Designing a nanobody against a Methanocorpusculum DUF86 domain-containing protein

Target sequence: MKSEYIYLDHMLQRCEKIRKITSSVKKEAFFLDEDKLDLVVHSLEIIGEATTHISKEFKKEHDEIPWQEIKDFRNVMFHQYFRIDPEVVWTVANTDIEDLYVFLIRILNKDEI

Starting nanobody, numbered sequentially along the chain: QVQLQESGGGLVQAGGSLRLSCAASGTISRIFLMGWYRQAPGKERELVASISSGGTTSYADSVKGRFTISRDNAKNTVYLQMNSLKPEDTAVYYCAVAIFSPSSPYGYKTYWGQGTQVTVSS

Folding the sequences together gives this model.
Amino acid sequence: MKSEYIYLDHMLQRCEKIRKITSSVKKEAFFLDEDKLDLVVHSLEIIGEATTHISKEFKKEHDEIPWQEIKDFRNVMFHQYFRIDPEVVWTVANTDIEDLYVFLIRILNKDEI
Amino acid sequence: QVQLQESGGGLVQAGGSLRLSCAASGTISRIFLMGWYRQAPGKERELVASISSGGTTSYADSVKGRFTISRDNAKNTVYLQMNSLKPEDTAVYYCAVAIFSPSSPYGYKTYWGQGTQVTVSS
Repeated sequence: MKSEYIYLDHMLQRCEKIRKITSSVKKEAFFLDEDKLDLVVHSLEIIGEATTHISKEFKKEHDEIPWQEIKDFRNVMFHQYFRIDPEVVWTVANTDIEDLYVFLIRILNKDEI
Repeated sequence: QVQLQESGGGLVQAGGSLRLSCAASGTISRIFLMGWYRQAPGKERELVASISSGGTTSYADSVKGRFTISRDNAKNTVYLQMNSLKPEDTAVYYCAVAIFSPSSPYGYKTYWGQGTQVTVSS
């Protein structure tokens, strides 16, 4: 239980980084700024990798988090002729990451007591 | 490689007009997206206008109705017509051009100009 919380906290920190970027720019500015694109893609990859360190038992207890979908973010982004689709990156960053942020906050705050 | 040549900046009185140009040269395949950024001293760089390959434009709220972005595809050039200029428009203006690049993980690469100073006096 405590060892998974290290990875959950890393996932939360990455969600916060993504949210800061996407709230500060419009979509066109995101597409033109490769550094922002790279940061979001890298953060999504870190989030996906972190899920591989979470036990099946923990995932079953917290099935409100779509663990397999999060792990698959990398595959969706990279497997179209080894090309990343910036539209998909923007959509994931503005939708799926917001949901994940809410879930992680709830889990980490619930266990503070 | 790709080079961007910006021109048209300078000093202008409030209420005046300027037209910025950015010409792209070098090995240019196809342009996907072009834009103008500005950066005032002590502030972060912001996108003020963009135009897609299909001609769809987008503007920052602060310049809507005053600035017009356009492009000349034959010359690989993007323009920013700036009317009704205000002192708060004072900044270094940068052009950004996203050009198709098969070796890029995103399918394009963005090139940046060196910037041109626009100063609007009261």

Every structure and every change in binding described here is a computational prediction rather than a measurement.

Step 1. The binder takes Gly35Gln + Pro105Asp + Tyr106Trp + Gly107Gln. The glycines graze target Leu32 and Arg83, Pro105 pairs backbones with target Ile84, and Tyr106 hydrogen-bonds to target Asp38 amid Leu37, Ile84 and Pro86. The variant is predicted to be a far poorer binder than the starting design. No reliable pose emerges, so no single swap can be blamed.

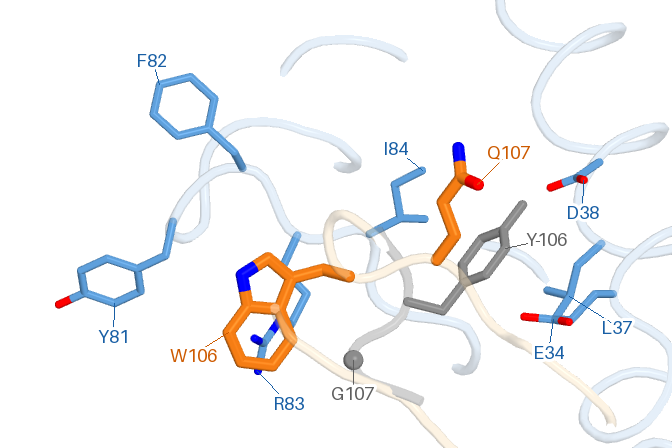
Tyr106Trp + Gly107Gln overlaid near target Asp38, Arg83 and Ile84, with old side chains gray, new ones orange and target residues blue. Here and below, any dashes link polar atoms that lie close in one sampled model; the discussion ignores those that don't recur across predictions.

Step 2. Ala98Met lengthens a CDR3 side chain that just reaches target Leu32. When it is introduced into the starting design, predicted binding declines sharply. The binder cannot be placed confidently, perhaps because methionine needs more room than this spot offers.

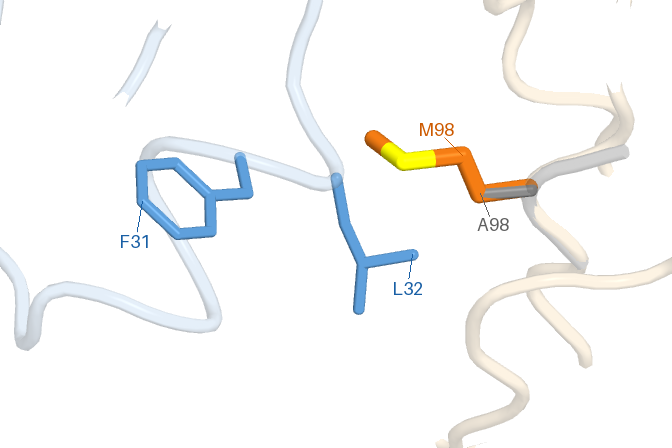
Ala98Met overlaid near target Phe31 and Leu32.

Step 3. Gly35Ala + Ser50Lys + Ser58Leu + Phe100Ile replaces residues that between them brush target Lys26, Glu28, Leu32 and Arg83. Were the binder to take on these swaps, the expected result would be a large loss of binding. No dependable pose remains; added bulk at the small positions may be responsible.

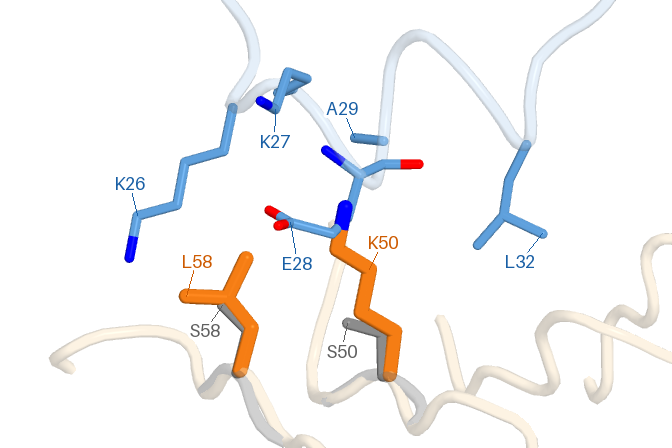
Ser50Lys + Ser58Leu overlaid near target Lys26 and Glu28.

Step 4. Leu33Thr + Phe100Trp + Tyr106Phe changes the leucine lying against target Glu28 and Leu32, the ring near target Arg83, and the tyrosine bonded to target Asp38. Compared with the starting design, it produces much looser predicted binding. Placement is uncertain, though losing the leucine's nonpolar surface or the tyrosine's hydroxyl could contribute.

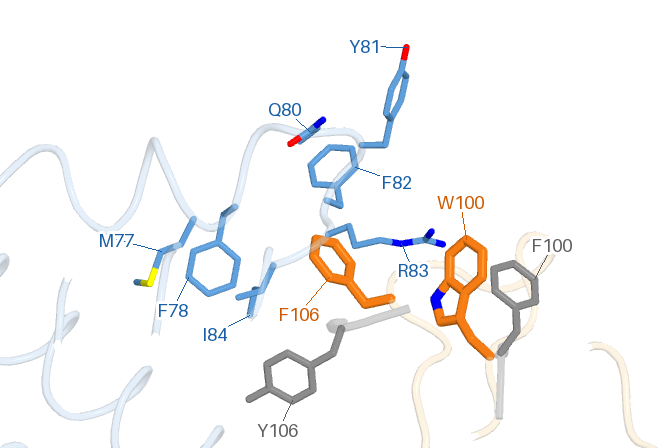
Phe100Trp + Tyr106Phe overlaid near target Phe82, Arg83 and Ile84.

Step 5. Phe100Tyr adds a hydroxyl to the CDR3 ring that skims target Arg83. Following this swap, predicted binding is enhanced, and the variant becomes the best design so far. Binder Phe32 now rests on target Phe31, while binder Thr110 stops packing against target Glu34. Tyr100 itself has no steady partner, so its contacts do not explain the gain.

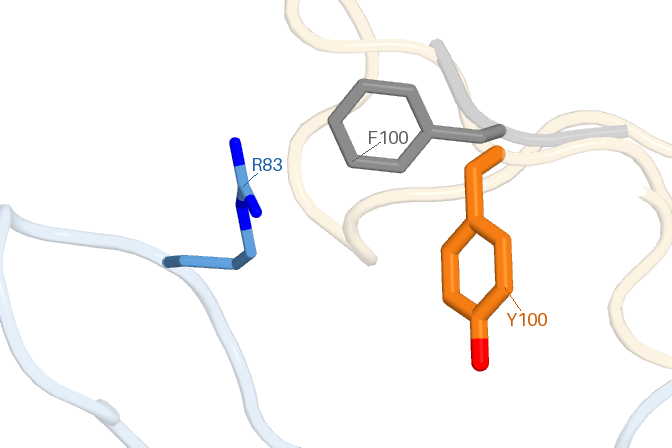
Phe100Tyr with target Arg83.

Step 6. Tyr59Val + Tyr106Phe + Gly107Asn alters, respectively, a residue whose backbone bonds to target Lys26, the partner of target Asp38, and a glycine beside target Arg83. The variant is modelled as a far poorer binder than the best design so far. It finds no convincing pose, possibly because CDR3 depends on the tyrosine's hydroxyl or the glycine's backbone freedom.

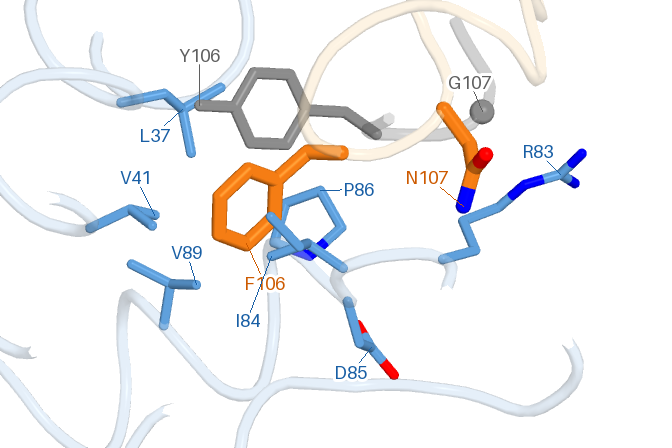
Tyr106Phe + Gly107Asn overlaid near target Leu37, Arg83 and Ile84.

Step 7. Leu33Ala trims the CDR1 side chain resting on target Glu28 and Leu32. When it is introduced into the best design so far, computed binding declines steeply. No trustworthy pose survives, suggesting that this arrangement of the binder relies on the leucine's packing.

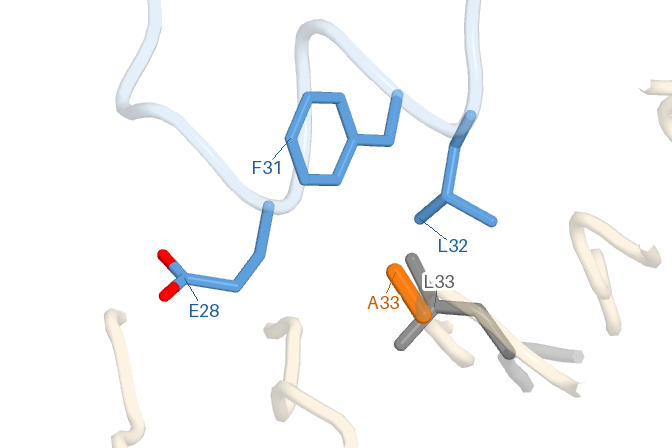
Leu33Ala with target Glu28, Phe31 and Leu32.

Step 8. Gly35Asn + Tyr59Thr + Tyr106Phe + Tyr108Leu replaces the glycine near target Leu32 and three tyrosines that hydrogen-bond to target Lys26, Asp38 and the Phe31 backbone. Were the binder to adopt them, the predicted result would be a loss of binding. The pose is different: Phe106 lies among target Pro66, Ile70, Phe73 and Val92, and Leu108 meets target Asp72, Phe73 and Val76. Without hydroxyls, the loop may prefer this greasier patch.

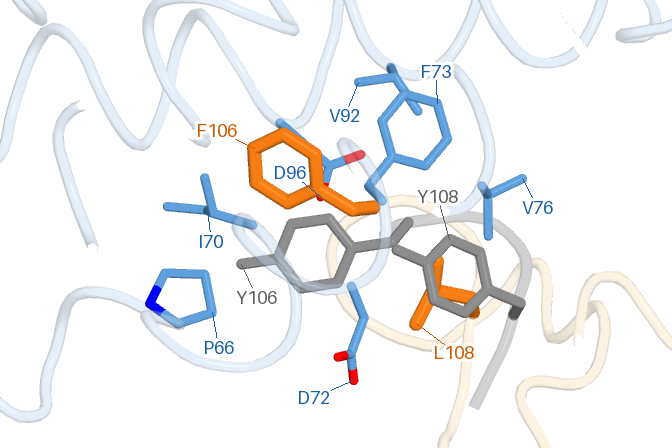
Tyr106Phe + Tyr108Leu overlaid near target Ile70, Phe73 and Val76.

Step 9. Ser58Asn + Tyr59Glu + Tyr108Ile + Thr110Trp changes two CDR2 residues beside target Lys26 and two CDR3 residues bonded to the backbone of target Phe31 and Leu32. Compared with the best design so far, it produces looser modelled binding. The binder again relocates, with Ile108 against target Asp72 and Phe73, and Trp110 bonded to that aspartate. The lost hydrogen bonds may have helped hold the earlier pose.

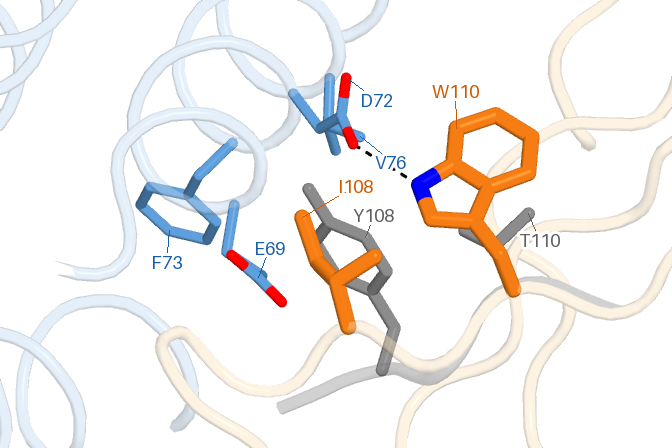
Tyr108Ile + Thr110Trp overlaid near target Asp72 and Phe73.

Step 10. Leu33Ala + Ala98Gly + Ile99Ala shrinks three binder residues: Leu33 lies on target Glu28 and Leu32, Ala98 grazes the latter, and Ile99 has no stable contact. Following these swaps, predicted binding is enhanced, and all three are carried forward. The pose shifts, setting Ala33 against target Phe31 and Leu32, which Gly98 touches lightly. Binder Phe32, Thr56 and Ser58 gain packing with target Pro86, Glu28 and Lys26, respectively, while binder Leu47 and Tyr59 give up contacts. Since Leu33Ala alone was very costly, the accompanying trims probably let the binder settle where alanine suffices.

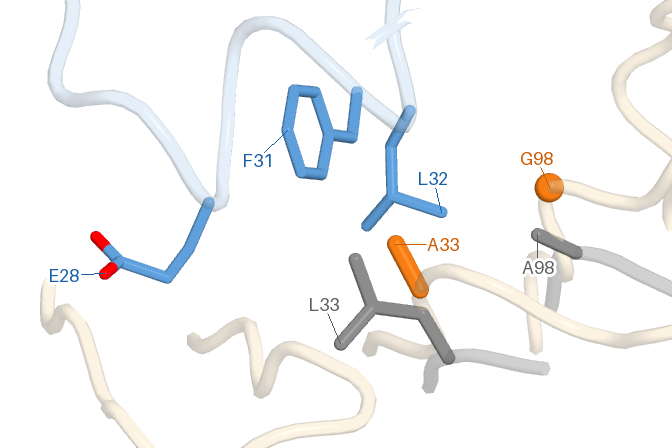
Leu33Ala + Ala98Gly with target Glu28, Phe31 and Leu32.

Step 11. Arg30Ser removes a positive CDR1 charge close to target Arg83. The variant is expected to be on par with the best design so far, and is not kept. Ser30 makes no lasting contact, and the repulsion it relieves was probably minor.

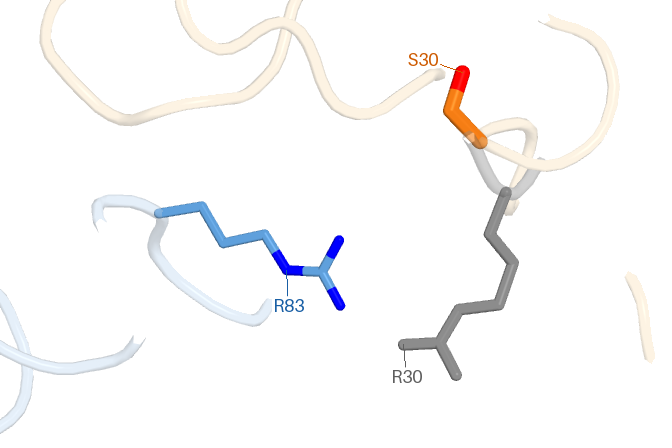
Arg30Ser with target Arg83.

Step 12. Lys109Arg exchanges a CDR3 residue that only brushes target Glu34. When it is introduced, predicted binding holds steady, and the swap is set aside. Arginine makes the same glancing contact, so either positive side chain seems acceptable.

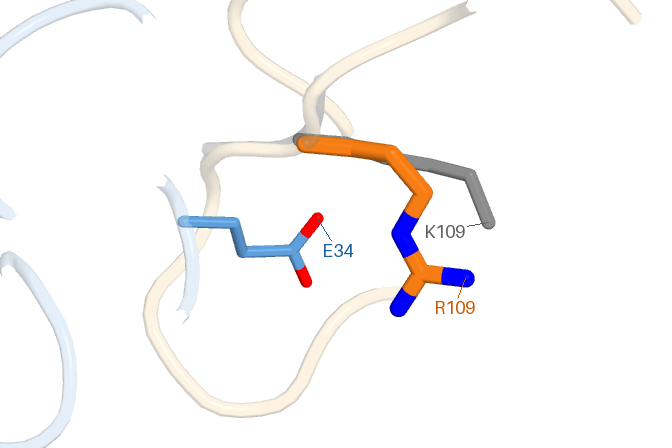
Lys109Arg with target Glu34.

Step 13. The binder takes Ser52Arg + Tyr100Phe + Tyr106Trp + Gly107Tyr. In the current pose, Tyr100 hydrogen-bonds to target Asp85 and Tyr106 to target Glu45, while Ser52 skims target Glu28 and Gly107 skims target Phe82 and Arg83. Were these swaps adopted, the computed result would be a large loss of binding. No pose is reliable. Removing two hydroxyls suited to carboxylates could be the cause, as could crowding at the small positions.

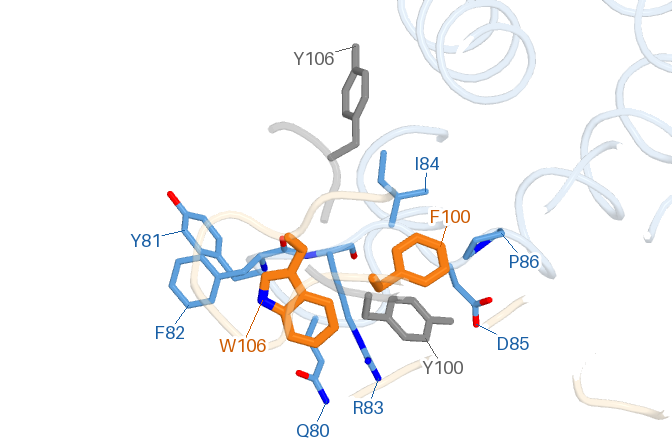
Tyr100Phe + Tyr106Trp overlaid near target Arg83, Ile84 and Asp85.

Step 14. Gly98Tyr puts a large ring where the binder lightly meets target Phe31 and Leu32. Compared with the best design so far, it produces far looser predicted binding. As with methionine here, no credible placement is found, reinforcing the inference that space is tight.

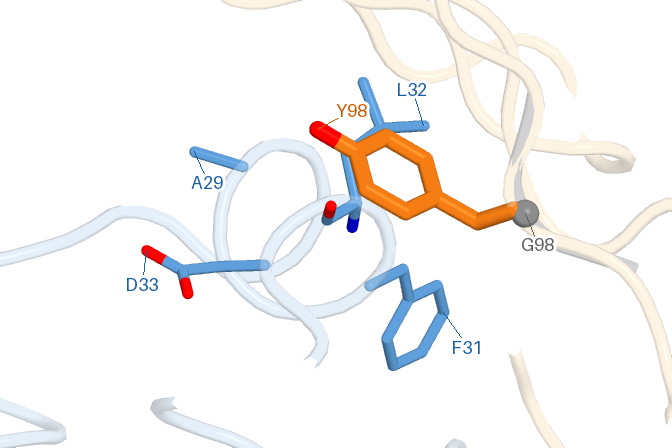
Gly98Tyr overlaid near target Phe31 and Leu32.

Step 15. Phe32Ile replaces the CDR1 ring lying against target Phe31 and Pro86. Following this swap, modelled binding is reduced. Ile32 retains only target Phe31, and binder Tyr108 trades contacts at target Glu34 and Asp38 for ones at Phe31 and Pro86. The shorter, branched side chain apparently cannot span both nonpolar residues as the ring does.

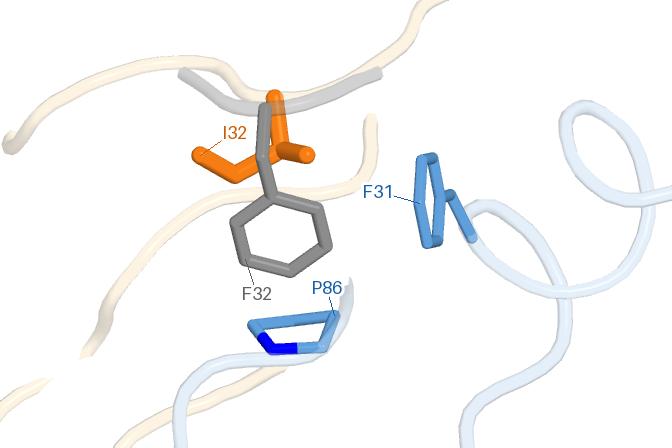
Phe32Ile with target Phe31 and Pro86.

Step 16. The binder takes Ile28Thr + Ser52Thr + Ser58Asn + Lys109Arg. Ile28 has no steady partner, Ser58 rests on target Lys26, and Ser52 and Lys109 graze target Glu28 and Glu34, respectively. The variant is predicted to be a better binder than the best design so far, and replaces it. Thr52 presses against target Glu28 and Phe31, Asn58 reaches target Lys26 and Glu28, and binder Ser50 gains a hydrogen bond to that glutamate's backbone. Thr28 stays out of contact and Lys109Arg was neutral alone, so fuller CDR2 packing is a plausible, though not isolated, cause.

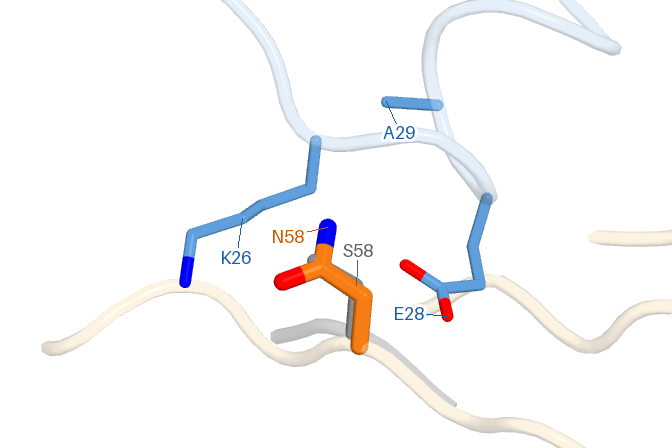
Ser58Asn with target Lys26, Glu28 and Ala29.

Step 17. Ala33Met enlarges the binder residue nestled against target Phe31 and Leu32. When it is introduced, predicted binding declines. Met33 keeps both partners and adds target Glu28, but binder Ser50 and Thr52 lose their hold on that glutamate. Bulk suited this position in the earlier pose, yet now seems to prop CDR2 away.

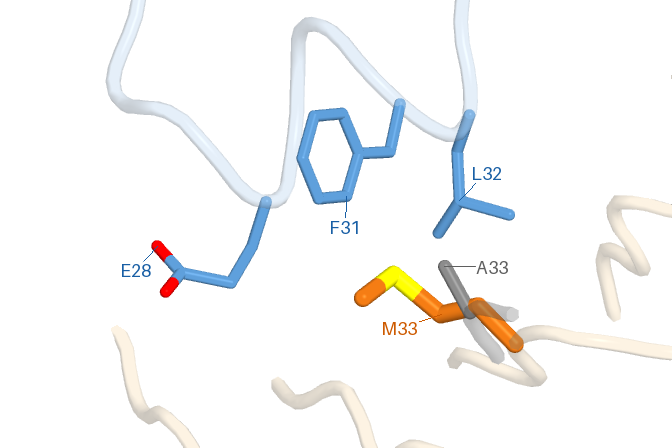
Ala33Met with target Glu28, Phe31 and Leu32.

The best design overall comes from step 16 and carries Ile28Thr + Leu33Ala + Ser52Thr + Ser58Asn + Ala98Gly + Ile99Ala + Phe100Tyr + Lys109Arg. It is predicted to bind far better than the start, with moderate confidence in the modelled interface.

Final sequence: QVQLQESGGGLVQAGGSLRLSCAASGTTSRIFAMGWYRQAPGKERELVASITSGGTTNYADSVKGRFTISRDNAKNTVYLQMNSLKPEDTAVYYCAVGAYSPSSPYGYRTYWGQGTQVTVSS

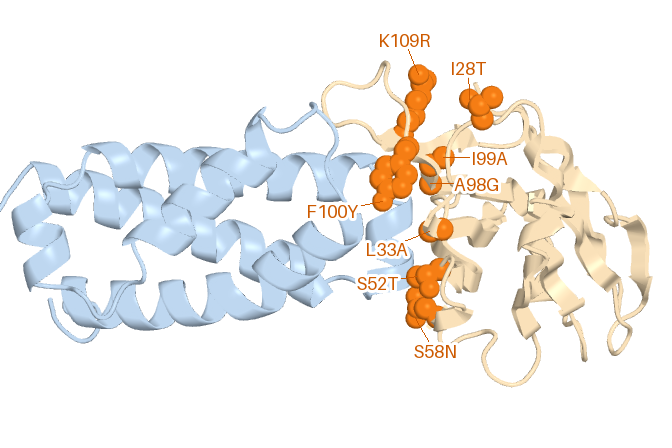
The final complex, with the target pale blue, the binder pale orange and side chains that differ from the start as orange spheres.

Against this target, the predictions favor a close fit around its nonpolar Phe31 and Leu32: an aromatic ring at binder position 32 that also reaches target Pro86, and small residues at binder positions 33, 98 and 99, introduced together. In CDR2, they favor compact polar side chains, with Ser50, Thr52, Thr56 and Asn58 gathered around target Glu28.

In CDR3, they favor tyrosines, which combine ring packing with hydrogen bonds to acids: binder Tyr100, Tyr106 and Tyr108 pair with target Asp85, Glu45 and Asp38, respectively. Binder Gly107 and Thr110 add bonds to the target backbone at Phe82 and Leu32.

They disfavor bulk at binder position 98, shortening Leu33 alone, re-enlarging that position once the pose has shifted, and replacing binder Phe32 with isoleucine. Every variant lacking Tyr106 or Tyr108 also fares worse, although neither was swapped by itself.